# Substitutions in a nanobody against a LytTR family transcriptional regulator

The target is a LytTR family transcriptional regulator from Chitinophagaceae, possibly a single domain of it.

Target sequence: MDQQEWKACAFPHPEKYKRRFLIRINEKLIPIGVEDIAYFFVDNNITFIRTTDDKRYVLEHSLTELQSLLDPAQFFRINRAHLICFNAITGITVHHSGRLRLTLVPPFREEVFVSRDKVPDFKRWIGG

Starting nanobody, numbered sequentially like the target: EVQLVESGGGQVETGGSLRLSCQASGSNPNSYNRAWFRQRPGKEREFVATINRGGTSTTYGSSVKGRFTISRDNAKSTVYLQMNSLKPEDTAVYYCYAWRYRGNSWGQGTQVTVSS

A model of the two together, with the target as the first chain:
């Protein structure tokens, strides 16, 4: 058996990143694909999914846990309350506080900021 | 990837109506969520409306809700923005936007001018 062939077969990576979340609402189970998630946010210590079709679902995960489960090329933790998909960002504005203000799609009810300490990493993440 | 072409811009009187179109071409254009944004003179680009890839959900910016309607016709790979009760404040370059998990595209924009 060829060593290279065995290594290729022995190292097919299982999916390294989460592909779906299974959401439970009462007795219903709803699968939400990661490709349909615009961003995650925290409100009153509850983690929510915001979908591209503007629906909200509760998750049990913390944003820190979600960071380890999701592809970092596609999702970035911009502050302690938001984990954003790259393609949900539609505008980036410098704020006088040294933070960056983001416009998102679907829009978030409040202003969304990249925290000051994350700005250098965010710029690297956006620019490549 | 997809390419977006806006049309239907122009000049209209206050209180008038205008319908913008955004046709998508390229690979799998109907798999994208679509949106309209606008940039008013001296202002940042701002959200106007969005419609999901299935056409089942829409969201509007507060300044246009009740006056503007986004819709899509997947047979033509086209998204529309019906703009009613236009105001001078609606004067802007309107951009269409398409996005999905791994890919996005902007149109080049179409000018809408609402005269007093």
């Amino acid at each position: 058996m060829d060593q290279q062939e065995w290594k290729a077969c022995a190292f097919p990576h299982p999916e390294k990143y989460k592909r779906r979340f299974l959401i439970r609402i009462n007795e219903k189970l709803i699968p939400i694909g990661v490709e349909d998630i615009a961003y995650f946010f925290v409100d009153n210590n509850i983690t929510f999914i915001r979908t591209t079709d503007d629906k909200r679902y509760v998750l049990e995960h913390s944003l820190t846990e979600l960071q380890s489960l999701l592809d970092p090329a596609q999702f970035f933790r911009i502050n302690r309350a938001h984990l954003i998909c790259f393609n949900a960002i539609t505008g980036i504005t410098v704020h006088h506080s040294g933070r960056l203000r983001l416009t998102l799609v679907p829009p978030f009810r409040e202003e969304v900021f990249v925290s000051r300490d994350k700005v250098p990493d965010f710029k690297r993440w956006i620019g490549g | 990837e997809v390419q977006l072409v806006e049309s239907g811009g122009g000049q209209v009187e206050t209180g008038g109506s205008l319908r913008l179109s955004c046709q998508a071409s390229g690979s799998n254009p109907n798999s994208y969520n679509r949106a309209w944004f606008r940039q008013r003179p001296g202002k940042e680009r701002e959200f106007v409306a969005t419609i999901n890839r299935g056409g089942t959900s829409t969201t509007y910016g507060s300044s246009v809700k009740g006056r503007f309607t986004i819709s899509r016709d997947n047979a033509k790979s086209t998204v529309y923005l019906q703009m009613n009760s236009l105001k001078p404040e609606d004067t802007a370059v309107y951009y269409c936007y398409a996005w999905r998990y791994r890919g996005n595209s902007w149109g080049q924009g179409t000018q809408v001018t609402v005269s007093s």

All structures and effects described here are computed predictions, plausible but untested by experiment.

## S57A + R100M + Y101F

S57A + R100M + Y101F comes out behind the starting design in the prediction. In the original binder, Ser57 of CDR2 hydrogen-bonds to the backbone of target Asp53. In CDR3, Arg100 and Tyr101 bond through their backbones to target Asn87, and Tyr101 rests against target Val34, Glu35, Gln74, Phe75 and Cys85. The candidate cannot be placed reliably, so its contacts are unknown.

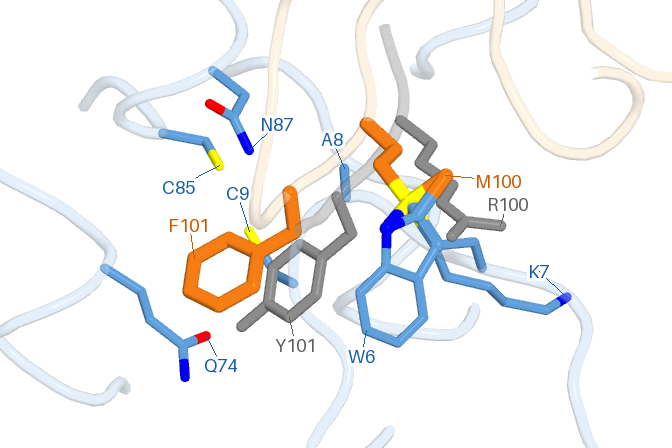
Y101F and R100M with target Trp6, Lys7, Gln74, Cys85 and Asn87; old side chains are gray, new ones orange and target residues blue. In every panel, a dashed line is a polar contact in that particular model; the text counts only contacts that most of the models share.

## R53H + S57T + Y97Q

Predicted binding is weaker with R53H + S57T + Y97Q, and the binding geometry becomes uncertain. Histidine, being mostly neutral, is unlikely to reproduce binder Arg53's salt bridge to target Asp36. Glutamine removes the ring of Tyr97, which lies against target Thr90 and hydrogen-bonds to the Asn87 backbone.

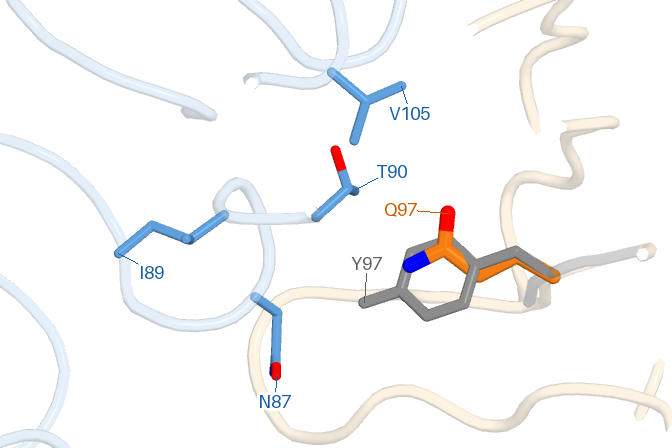
Y97Q, overlaid on the earlier pose, with target Asn87, Ile89, Thr90 and Val105.

## R53Q + Y101N + R102S

R53Q + Y101N + R102S is predicted to be harmful. Neutral side chains replace binder Arg53 and Arg102, which pair with target Asp36 and Asp71, while Asn101 offers less packing surface than tyrosine. Any of these might explain why no dependable pose emerges.

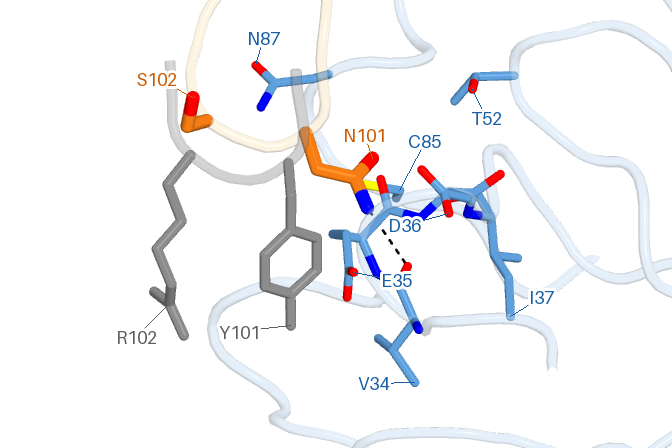
Y101N and R102S with target Val34, Glu35, Asp36, Cys85 and Asn87.

## T59R + R102T + G103Y

The candidate T59R + R102T + G103Y falls behind in the prediction. It alters the binder's hydrogen-bond partner for target Asp54, removes the charge facing Asp71, and puts a ring where Gly103 just grazes Asn87. With its placement unresolved, these effects cannot be separated.

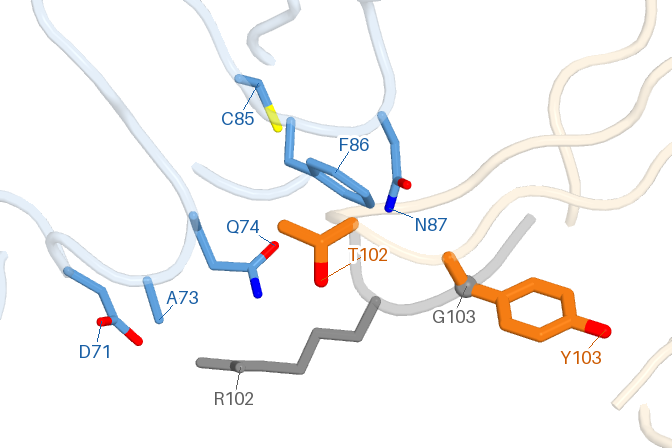
R102T and G103Y, overlaid on the earlier pose, with target Asp71, Gln74, Phe86 and Asn87.

## G103S

G103S alone weakens predicted binding and leaves the pose in doubt. Binder Gly103 scarcely meets target Asn87, so lost contact is a poor explanation. CDR3 may instead need a backbone shape that glycine adopts more easily.

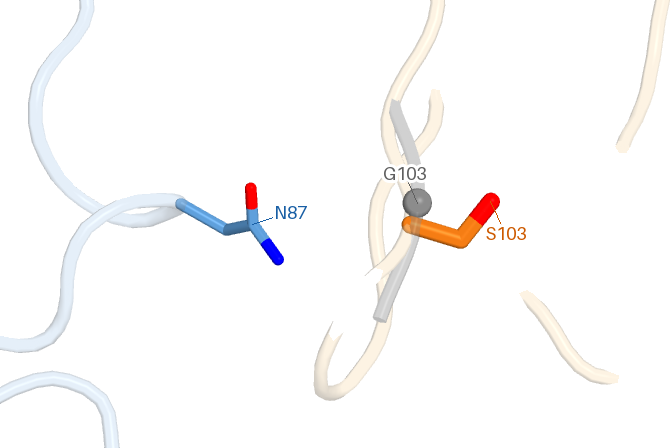
G103S beside target Asn87.

## Y97Q + R100N + R102L

Y97Q + R100N + R102L is predicted to be harmful, and the model settles on no clear complex. The binder gives up the ring against target Thr90 and the charge paired with Asp71. Position 100 bonds to target Asn87 through its backbone, which asparagine could in principle still do.

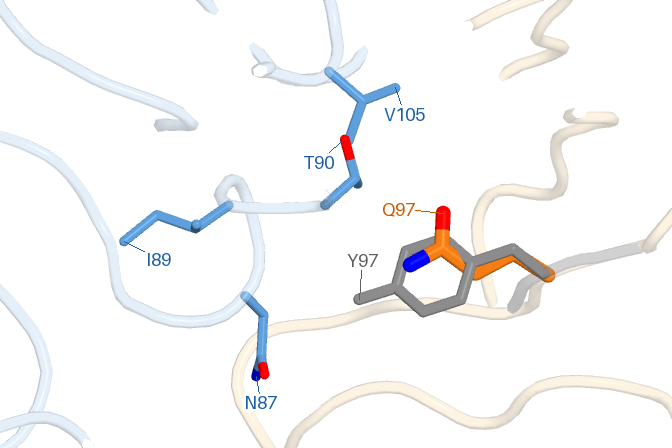
Y97Q, overlaid on the earlier pose, with target Asn87, Ile89, Thr90 and Val105.

## S57G

S57G comes out far ahead in the prediction and becomes the incumbent. Glycine gives up serine's hydrogen bond and only brushes target Asp53. Elsewhere, binder Phe47 gains packing against target Val105 and Gly103 gains a backbone hydrogen bond to Asn87, although binder Glu44 no longer packs against Thr93. A smaller, more flexible residue in CDR2 may let the whole nanobody seat better.

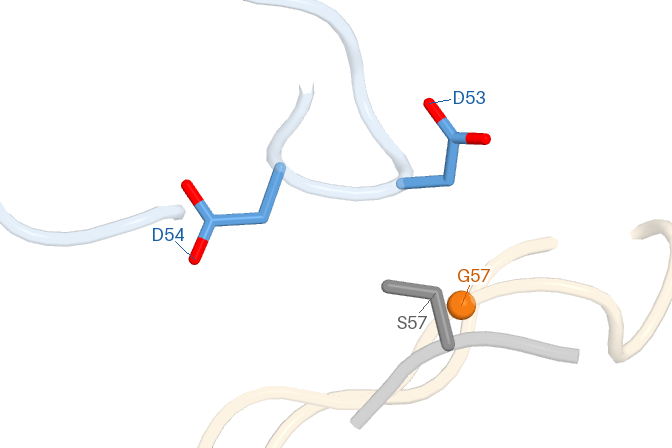
S57G with target Asp53 and Asp54.

## T59K

With T59K, predicted binding is stronger, and this candidate takes over, retaining Gly57. Binder Thr59 touches and hydrogen-bonds to Asp54, on a target strand. Lysine forms a salt bridge with that aspartate and also reaches target Pro107, while binder Asn52 gains contact with target Thr52. A long, positive side chain appears to suit this acidic site.

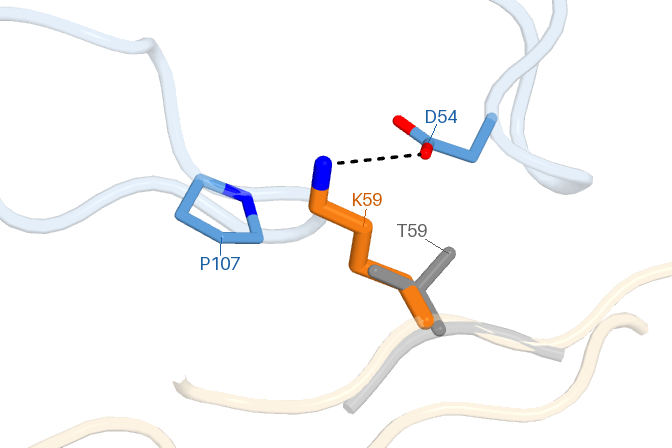
T59K with target Asp54 and Pro107.

## G57S + R100N + G103S

G57S + R100N + G103S lands far behind the incumbent in the prediction, without a trustworthy pose. It restores serine beside target Asp53 and changes binder residues whose backbones bond to Asn87. Undoing the favorable Gly57 probably contributes, though the other substitutions may too.

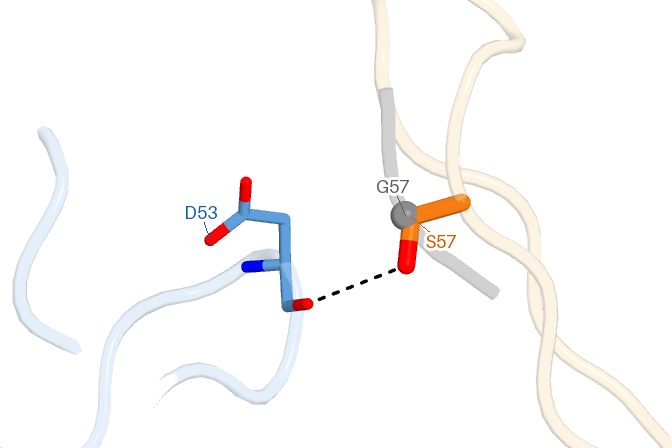
G57S beside target Asp53.

## T50V + W99F + G103L

Predicted binding is much weaker for T50V + W99F + G103L, which the model cannot position with confidence. In the incumbent, binder Thr50 touches target Val105, and Trp99 spans Ala38, Thr52, Asn87, Ala88 and Val105. Phenylalanine may underfill that largely nonpolar patch, and Leu103 may disturb the backbone next to Asn87.

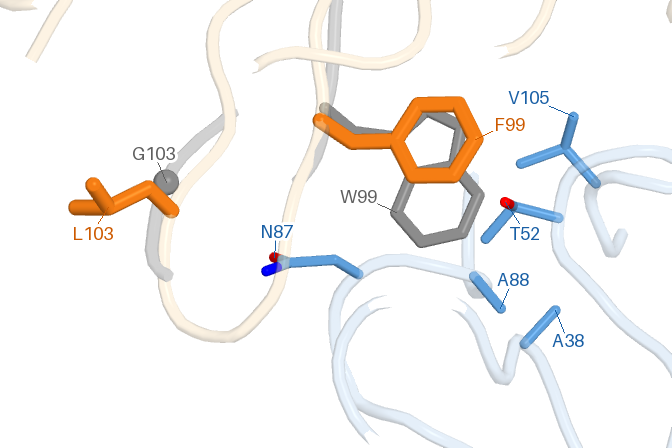
W99F and G103L with target Ala38, Thr52, Asn87, Ala88 and Val105.

## Y97L + R102K + G103Y

Y97L + R102K + G103Y is predicted to be very harmful, and its contacts cannot be assigned. Binder Lys102 preserves the charge that faces target Asp71, but Leu97 lacks a hydroxyl to offer the Asn87 backbone, and Tyr103 may crowd the same region.

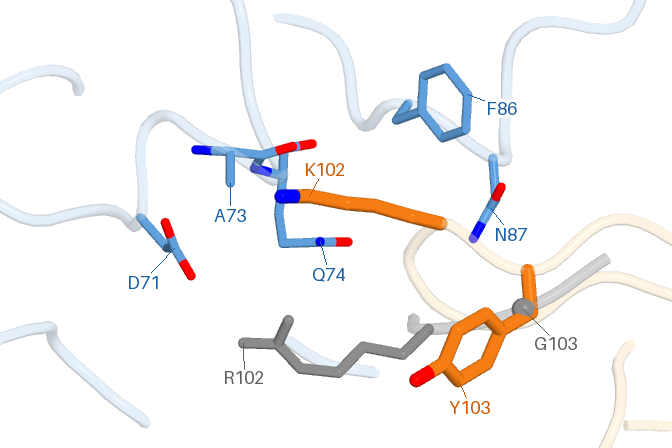
R102K and G103Y, overlaid on the earlier pose, with target Asp71, Gln74, Phe86 and Asn87.

## G57Q + Y97K + G103Y

The prediction puts G57Q + Y97K + G103Y far behind. The binder loses glycines beside target Asp53 and Asn87, and a flexible, charged chain replaces the ring against Thr90. No convincing arrangement results, and the blame cannot be apportioned.

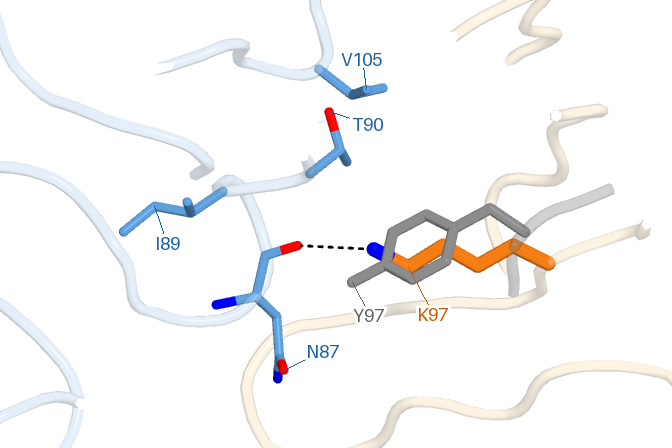
Y97K with target Asn87, Ile89, Thr90 and Val105.

## G103S, with Gly57 and Lys59 present

On this background, G103S again comes out behind in the prediction. This time the pose holds and Ser103 keeps the backbone hydrogen bond to target Asn87, but binder Asn52 loses contact with target Thr52. The local contacts do not explain the decline; a subtle cost in loop shape would fit both tests of this substitution alone.

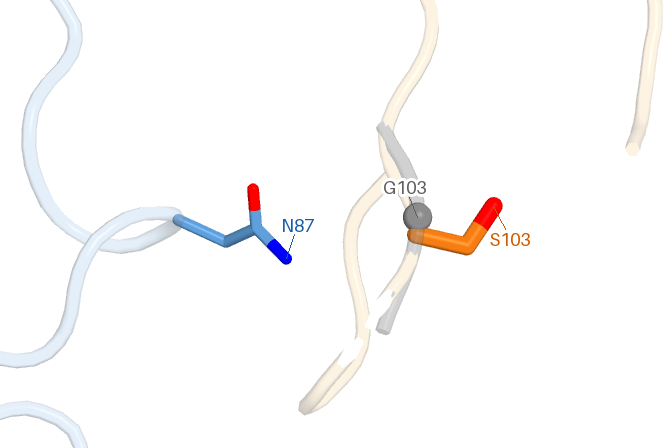
G103S beside target Asn87.

## S31L + G54K + Y101I

S31L + G54K + Y101I is predicted to be helpful, and all three substitutions join the incumbent. Position 31, in CDR1, makes no lasting target contact before or after. Binder Lys54 forms a salt bridge to target Asp36 where glycine had no steady partner, and Arg53 gains one to Glu35.

Binder Ile101 preserves tyrosine's packing against target Val34, Glu35, Gln74 and Phe75, along with its backbone bond to Asn87, while Arg102 loses its pairing with Asp71. Better charge matching at the acidic Glu35–Asp36 loop is a plausible cause of the gain, but no substitution is tested alone.

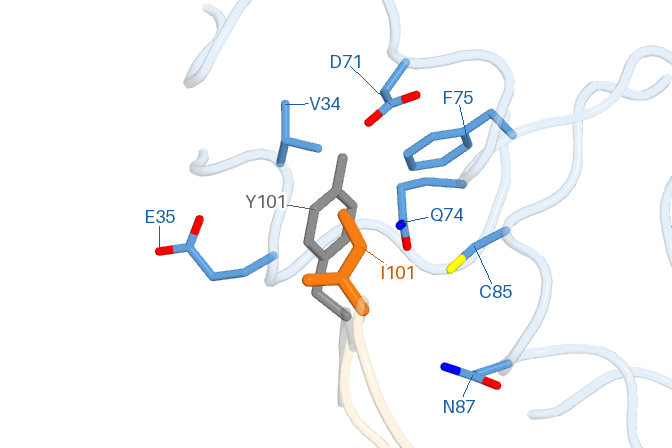
Y101I with target Val34, Glu35, Gln74, Phe75 and Asn87.

## N104S

N104S is predicted to be harmless but offers no advantage, so the incumbent stays. Like asparagine, serine at this CDR3 position touches and hydrogen-bonds to target Asn87, suggesting that either small polar residue serves. Hydrogen bonds from binder Thr56 to target Asp53 and from Gly103 to Asn87 disappear without an evident net cost.

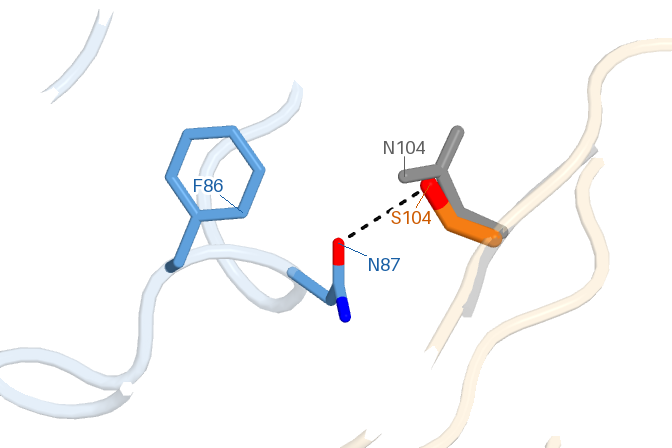
N104S with target Phe86 and Asn87.

## T56V

T56V makes predicted binding weaker and is not kept. Binder Thr56, in CDR2, hydrogen-bonds to target Asp53, whereas valine makes no sustained contact. The residues are similar in shape, which points to the hydroxyl: a methyl group cannot satisfy a carboxylate. Since N104S loses this bond harmlessly, placing a nonpolar group near the charge may also matter.

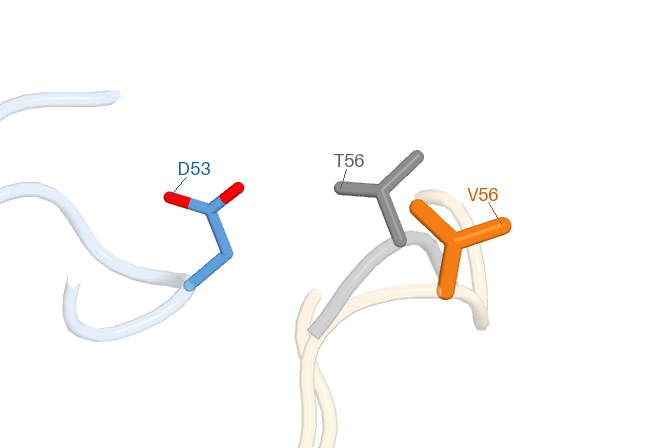
T56V beside target Asp53.

## What the predictions favor

The best design carries S31L + G54K + S57G + T59K + Y101I. It comes out far ahead of the start in the prediction, with a confidently modelled interface.

Final sequence: EVQLVESGGGQVETGGSLRLSCQASGSNPNLYNRAWFRQRPGKEREFVATINRKGTGTKYGSSVKGRFTISRDNAKSTVYLQMNSLKPEDTAVYYCYAWRIRGNSWGQGTQVTVSS

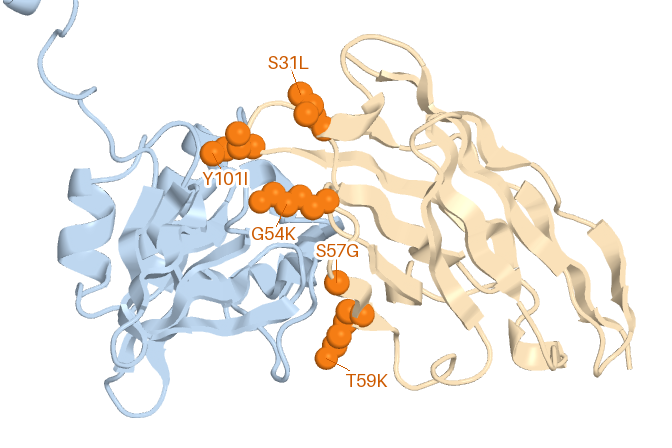
The final complex, with the target pale blue, the binder pale orange and side chains that differ from the start as orange spheres.

The predictions favor a positive, polar CDR2 facing the target's acidic residues: Arg53 and Lys54 at target Glu35 and Asp36, Lys59 at Asp54, and Thr56 at Asp53. At binder position 57, glycine is preferred to serine despite making less contact.

CDR3 gathers around target Asn87, with hydrogen bonds from Tyr97, from the backbones of positions 100, 101 and 103, and from asparagine or serine at 104. Binder Trp99 covers the patch around target Ala38, Ala88 and Val105, and isoleucine or tyrosine at 101 supplies bulk against Val34 and Phe75. In the framework, Phe37 and Trp106 lie against target Thr90, Phe47 meets Val105 and Pro107, and Glu44 pairs with Arg101.

The clearest things to avoid are serine in place of binder Gly57 or Gly103, and valine in place of Thr56. Replacing Arg53, Tyr97 or Trp99 also fares poorly in the predictions, but only in combinations, so the case for keeping each is less certain.